The target is an ArnR1-like winged helix-turn-helix domain-containing protein from Pyrobaculum, and the sequence shown may be just one domain of it. Its binding site is a mostly helical surface of leucines and aromatic rings, bordered by charged and polar side chains.

Target sequence: MARKRRRSRLEIVIDILETVKAECKPPTRIATEANLAYDRMVKILEALVARGLVRENAGTFCISAEGLKLLESYSQWKWLLDLLGV

Starting design, a 91-residue minibinder: NQEEIRALKAAKEALIAIAEGRTSDDPNIKFLLGLLFIDKEEAERAVREKLREYARRRRAGGSISRRAAIVMAIASLLDKKIKELEAKAKQ

The two are predicted to dock like this:
């Protein structure tokens, strides 16, 4: 049986972006799928919108082009981030 | 082009911030976005070579940290790419 480890802040950001990669979602679904407390997820989501990584559309949230670039880079460069202790 | 150069310069500044222990969301994101313009295999080779050099120096009594060696390897690569793009922009 595997137990989910504590995630870094960056890993949480990536998890949120992954939940909205394929389709826009309401905040309740994002929190559930990213395994986050709702209030914490909302604060992080607001910051992602402010940074242009997520956009809001009619009460749902969608990944932006810049958010997709971040996911791609994380996938390619996670090995380096691990070495750097990020 | 100028967008790539700006992203790479921002990534270099972000790498320095990360090395100094400033690992907030902003540096991490800027670093990753600039790395999109770097060849992954070249970076893997540069890091591997620097880590071999670090290991040799460590056995000889050197004081440089493993993390600092990696930062130096990536910073050099970012500088190289910036200079290449700036040179092309002048042609």
């Amino acid at each position: 049986m595997a137990r989910k480890r504590r995630r870094s802040r960056l890993e949480i950001v990536i998890d949120i972006l992954e939940t909205v990669k394929a389709e826009c979602k309401p905040p309740t679904r994002i929190a559930t799928e990213a395994n986050l407390a709702y209030d914490r997820m909302v604060k992080i989501l607001e910051a992602l919108v402010a940074r242009g990584l997520v956009r809001e559309n009619a009460g749902t949230f969608c990944i932006s082009a810049e958010g997709l670039k971040l996911l791609e880079s994380y996938s390619q460069w996670k090995w380096l981030l691990d070495l750097l202790g990020v | 082009n100028q967008e790539e150069i700006r992203a790479l310069k921002a990534a270099k500044e972000a790498l320095i911030a990360i090395a100094e222990g400033r690992t907030s969301d902003d540096p991490n994101i800027k670093f990753l976005l600039g790395l999109l313009f770097i060849d992954k295999e070249e970076a893997e080779r540069a890091v591997r070579e620097k880590l071999r050099e670090y290991a040799r120096r460590r056995r000889a009594g050197g004081s440089i940290s493993r993390r600092a060696a990696i930062v130096m390897a990536i910073a050099s690569l970012l500088d190289k790419k910036i200079k290449e793009l700036e040179a092309k922009a002048k042609q």

All structures and binding outcomes here come from computation, not experiment. The binder lays its second helix across the site, with support mainly from its third and fourth. Every substitution is in the binder, and each mutant is built from and compared with the running best, initially the starting design.

What does L35F/A43V/I74T do, given that binder Leu35 and Ala43 rest on target Trp77, and binder Ile74 on target Leu80? Predicted affinity falls sharply. Phe35 adds target Leu80 and Val43 adds target Trp79, but Thr74 only grazes that leucine. Crowding around Trp77, or a polar threonine beside a hydrophobic patch, may be responsible.

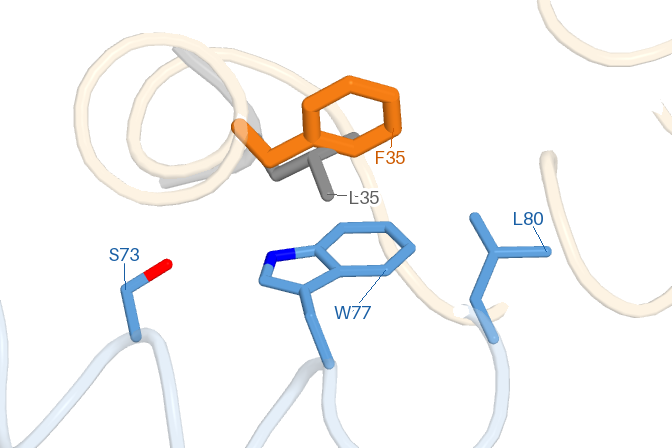
L35F is shown with target Ser73, Trp77 and Leu80, with the old side chain gray, the new one orange and target residues blue. Only one of the repeated predictions is pictured each time, with dashes for its possible hydrogen bonds; some don't hold up in repeat predictions, and the text doesn't count them.

Binder Leu32 nestles among target Leu10, Leu70, Ser73, Tyr74 and Leu81, binder Leu36 meets target Lys69 and Ser73, and binder Ile70 meets target Leu83 and Leu84. How does L32R/L36F/I70F fare? It is predicted to bind far worse, and no reliable arrangement of the complex emerges. Burying arginine's charge in a largely hydrophobic pocket is a plausible cause, though the added rings could also interfere.

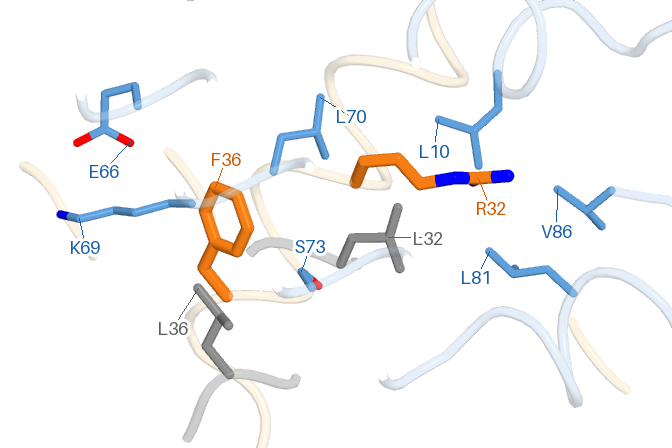
L32R and L36F are shown with target Leu10, Glu66, Lys69, Leu70, Ser73, Leu81 and Val86.

What about L35M/G62E/M72K, where binder Leu35 lies against target Trp77 and makes a backbone hydrogen bond to it, while Gly62 and Met72 have no lasting target contact? Computed binding goes up, and this mutant becomes the running best. Met35 keeps both interactions, while Glu62 and Lys72 stay off the interface and binder Lys40 loses Trp77. The contacts do not explain the gain.

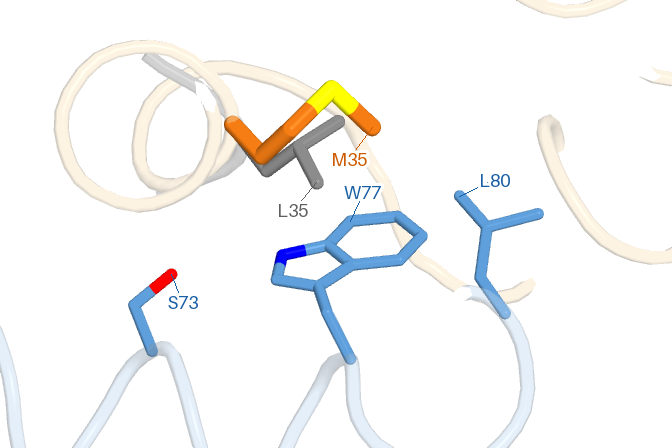
L35M is shown with target Ser73, Trp77 and Leu80.

Binder Asp25 now forms a salt bridge with target Arg9, Met35 sits on target Trp77, and binder Arg67 hydrogen-bonds to the backbone of target Leu84. What follows from D25Y/M35W/R67Y? Predicted affinity falls steeply. Tyr25 reaches target Val13 and Trp35 reaches target Leu80, but the salt bridge and Arg67's hydrogen bond disappear. The extra aromatic packing apparently cannot repay those losses, or is itself too bulky.

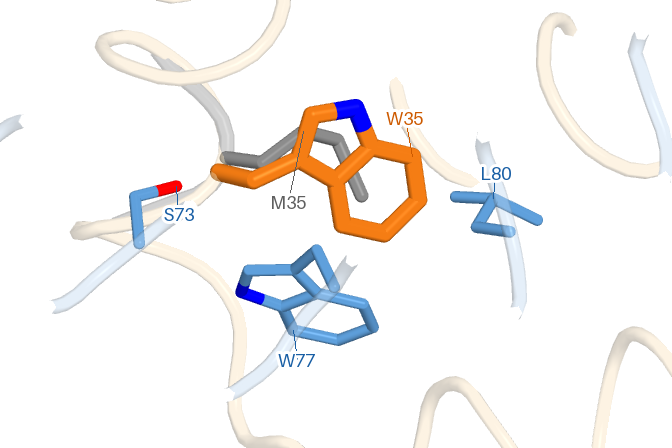
M35W is shown with target Ser73, Trp77 and Leu80.

How does D26S/K40Q/I64V compare, when binder Asp26 pairs with target Arg51, Lys40 touches target Gln76, and Ile64 is off the interface? Computed binding is about the same, so the running best stays. Ser26 gives up the salt bridge, while Gln40 hydrogen-bonds to the backbone of target Gln76 and touches Trp77. Either these effects cancel or neither matters much.

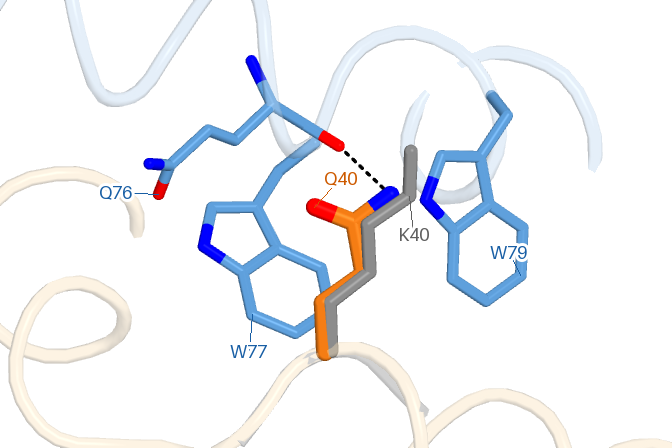
K40Q is shown with target Gln76, Trp77 and Trp79.

Binder Phe31 covers target Leu80, Leu81 and Leu84, Lys40 meets target Gln76, and binder Val71 brushes target Leu84. What is expected of F31Y/K40F/V71T? It is expected to hurt badly. Tyr31 retains only Leu81, although Phe40 spreads over target Gln76, Trp77 and Trp79, and binder Val47 gains target Leu80. Tyrosine's hydroxyl probably suits the leucine patch poorly, but its effect is not isolated.

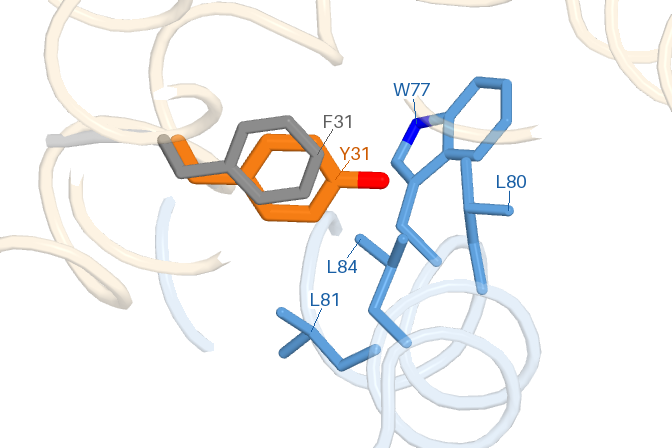
F31Y is shown with target Trp77, Leu80, Leu81 and Leu84.

What happens with L32M/K40Q/V47K, which replaces the pocket-filling binder Leu32, Lys40 beside target Gln76, and Val47 on target Trp79? Computed binding goes down a long way. Met32 trades target Leu10 for Trp77, and binder Ile29 loses target Leu53 and Leu70. Because K40Q appeared in a neutral mutant, suspicion falls on methionine's different shape or on the charge of Lys47, which still touches Trp79.

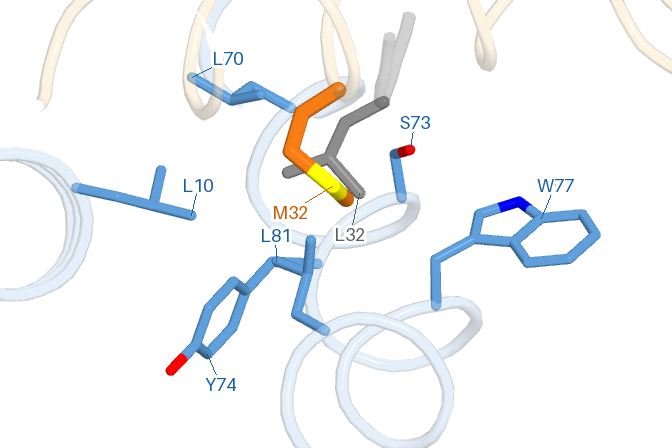
L32M is shown with target Leu10, Leu70, Ser73, Tyr74, Trp77 and Leu81.

Binder Leu36 lies on target Lys69 and Ser73, Ala43 on target Trp77, and Glu44 on target Trp79. Where does L36F/A43S/E44R leave the design? It is predicted to bind worse. Phe36 exchanges target Ser73 for Glu72, while Ser43 and Arg44 keep their tryptophan partners. A rigid ring may fit less snugly at 36, though the other substitutions could share the cost.

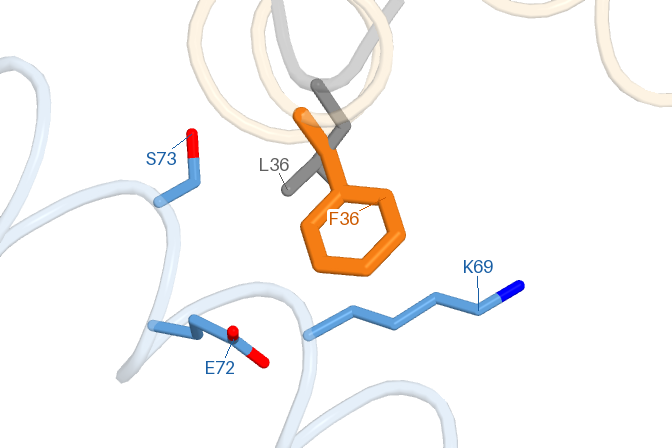
L36F is shown with target Lys69, Glu72 and Ser73.

What does I29M/L33E/M35F bring, with binder Ile29 against target Arg51, Leu53 and Leu70, Leu33 against target Glu66, Lys69 and Leu70, and Met35 against target Trp77? Predicted affinity falls heavily. Met29 shifts to target Val13 and Arg51, Glu33 forms a salt bridge with Arg51, and Phe35 adds target Leu80. Neither 29 nor 33 now covers target Leu70, suggesting that the new charge pair is a poor substitute for hydrophobic packing.

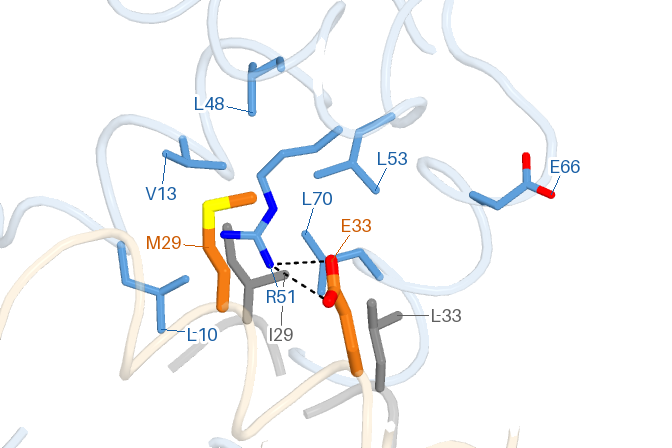
I29M and L33E are shown with target Leu10, Val13, Leu48, Arg51, Leu53, Glu66 and Leu70.

Binder Asn28 touches target Leu10, Leu36 rests on target Lys69 and Ser73, and Val71 skims target Leu84. How does N28L/L36A/V71A turn out? Predicted affinity is essentially unchanged, and the mutant is not kept. Leu28 and binder Thr23 both pick up target Val86, whereas Ala36 makes only faint contact. Better packing at 28 may offset the loss at 36.

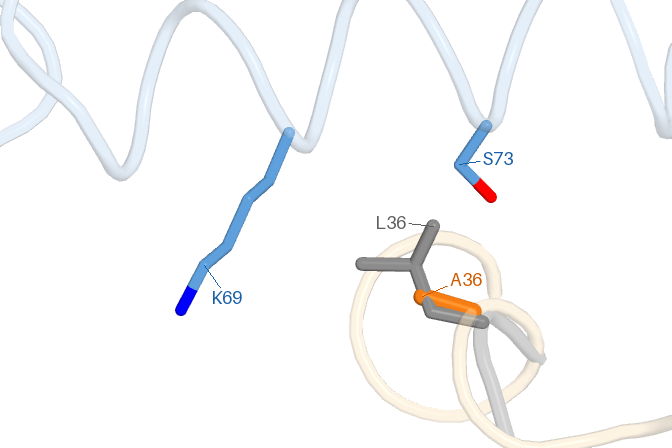
L36A is shown with target Lys69 and Ser73.

What comes of D26W/I38A/R67H, given that binder Asp26 pairs with target Arg51, Ile38 leans on target Trp77, and Arg67 bonds to the backbone of target Leu84? The mutant is predicted to bind much worse, and its position on the target cannot be modelled with confidence. Since serine at 26 was tolerated in a neutral mutant, tryptophan's bulk or the shorter side chains at 38 and 67 seem likelier causes than the missing charge.

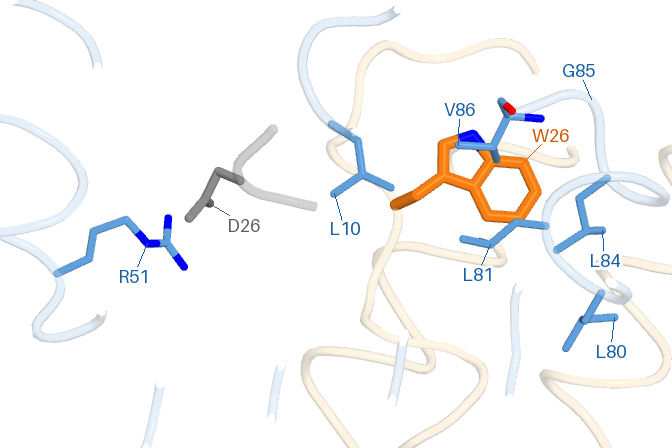
D26W is shown with the mutant laid onto the earlier design's pose, near target Leu10, Arg51, Leu80, Leu81, Leu84, Gly85 and Val86.

Binder Leu36 contacts target Lys69 and Ser73, Ile38 contacts target Trp77, and Val47 contacts target Trp79. What is the effect of L36Q/I38M/V47W? Computed binding goes down markedly. The binder shifts on the target, and none of the new side chains holds a stable contact. Compact hydrophobic residues here may help seat the binder, but the movement obscures which substitution matters.

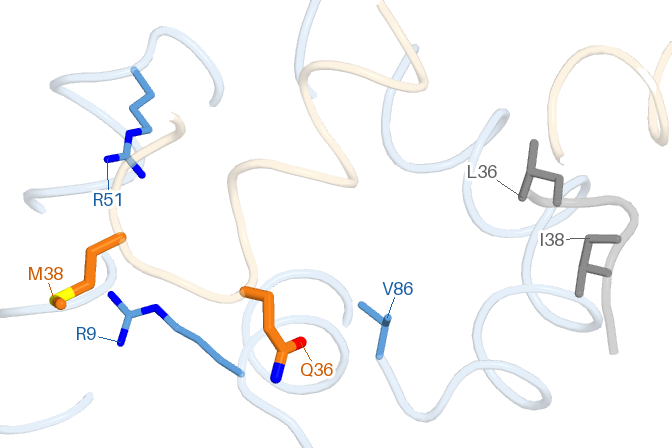
L36Q and I38M are shown with the old binder laid onto the new pose, with target Arg9, Arg51 and Val86.

How does K40R/I74H/L85A perform, when binder Lys40 touches target Gln76, Ile74 touches target Leu80, and Leu85 is away from the interface? Predicted affinity falls substantially. Arg40 hydrogen-bonds to the backbone of target Gln76 and meets Trp77 and Trp79, while His74 stays on Leu80. However, binder Glu44 loses target Trp79 and binder Ile70 loses target Leu84. The polar histidine ring may disturb the fourth helix's packing.

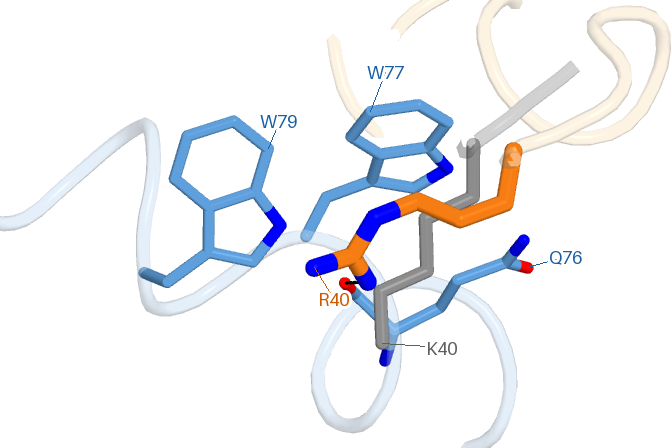
K40R is shown with target Gln76, Trp77 and Trp79.

Binder Gln2 and Pro27 make no persistent target contact, and Asn28 touches target Leu10. What does Q2L/P27V/N28L do? Predicted affinity rises, making this the running best. Leu28 spans target Leu10 and Val86, binder Thr23 gains Val86, Asp25 gains a salt bridge to target Arg51, and Lys40 regains target Trp77, although Phe31 loses target Leu84. Leucine plausibly suits this hydrophobic corner better than asparagine. N28L also appeared in a neutral mutant, however, so the noncontacting Leu2 and Val27 may contribute.

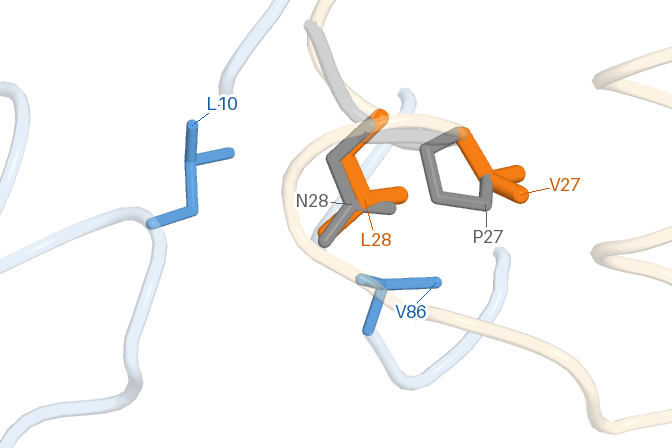
N28L and P27V are shown with target Leu10 and Val86.

What about K40R/A60E/I74V, with binder Lys40 now along target Gln76, Trp77 and Trp79, Ala60 off the interface, and Ile74 on target Leu80? Computed binding holds about level, and the running best stands. Arg40 only brushes its neighbors, while Val74 keeps Leu80. This suggests that position 40 is forgiving, and that the earlier K40R mutant suffered more from I74H or L85A.

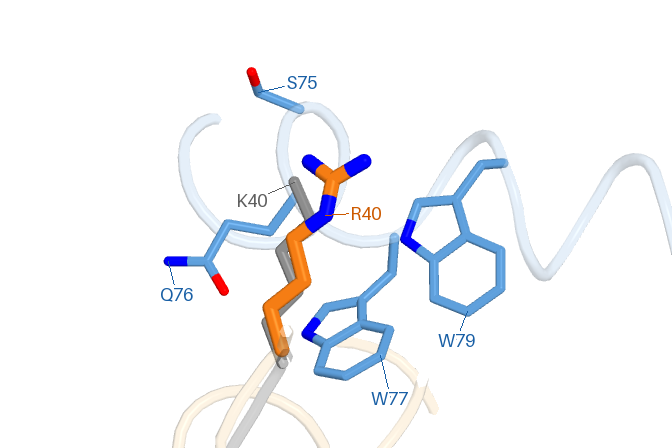
K40R is shown with target Ser75, Gln76, Trp77 and Trp79.

Binder Arg22 and Glu62 lack regular target contacts, and Met35 engages target Trp77. How does R22K/M35L/E62G compare? It is predicted to bind about equally well and is not adopted. Leu35 preserves the packing and backbone hydrogen bond, and binder Phe31 recovers target Leu84. Two earlier substitutions are thus reversed at no evident cost, hinting that neither is essential, without proving that M72K produced the earlier gain.

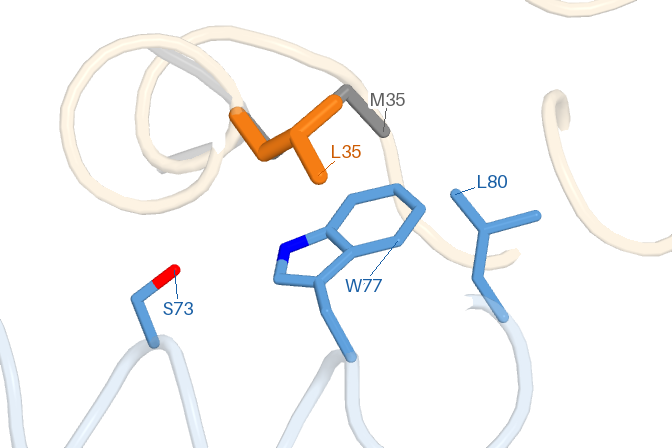
M35L is shown with target Ser73, Trp77 and Leu80.

What results from L36P/R67G/I74L, where binder Leu36 meets target Lys69, Glu72 and Ser73, Arg67 bonds to the backbone of target Leu84, and Ile74 meets target Leu80? It is expected to hurt. Pro36 keeps only Ser73, and Gly67 and Leu74 scarcely reach their partners. Despite new contacts elsewhere, binder Phe31 loses target Leu80, Ile38 loses target Trp77, and Met35 loses its hydrogen bond. Proline may distort the second helix, while glycine removes a side-chain anchor.

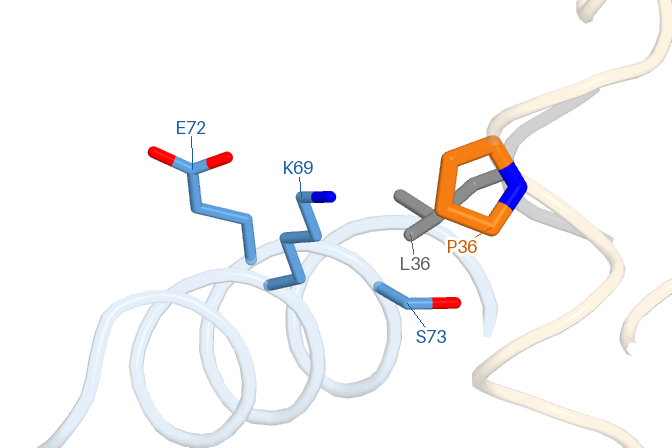
L36P is shown with target Lys69, Glu72 and Ser73.

The overall best design carries Q2L/P27V/N28L/L35M/G62E/M72K. It is predicted to bind better than the start, with a confidently modelled interface.

Final sequence: NLEEIRALKAAKEALIAIAEGRTSDDVLIKFLLGMLFIDKEEAERAVREKLREYARRRRAGESISRRAAIVKAIASLLDKKIKELEAKAKQ

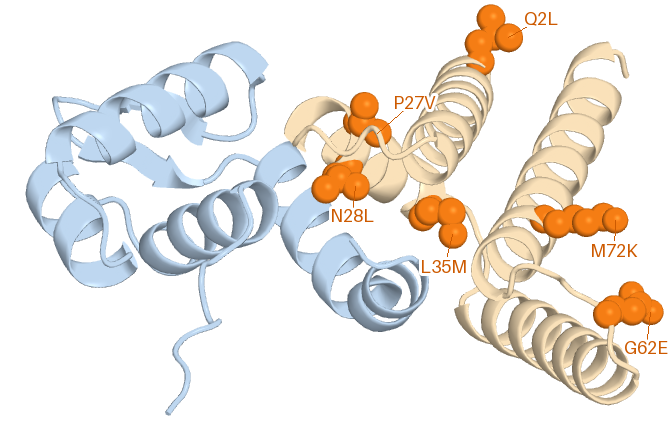
The final complex is shown with the target pale blue, the binder pale orange and side chains that differ from the start as orange spheres.

For this target, the predictions favor a closely fitted hydrophobic face on the binder's second helix. That means Leu32 in the pocket around target Leu10, Leu70, Tyr74 and Leu81, Ile29 and Leu33 over target Leu70, Phe31 on target Leu80 and Leu81, and probably Leu28 toward target Val86. Target Trp77 is suited by leucine or methionine at binder position 35, with Ile38 and Ala43 alongside. On the fourth helix, the predictions favor Ile70 against target Leu83 and Leu84, and isoleucine or valine at 74.

At the rim, they favor keeping binder Asp25 near target Arg9 and Arg51, and binder Arg67 on the backbone of target Leu84. Binder position 40 appears to accept lysine, arginine or glutamine. They disfavor aromatic rings at 35, a ring or proline at 36, replacing Val47, and added polarity at 31, 32, 33 or 74. Because substitutions always came in groups, each of these preferences remains an inference.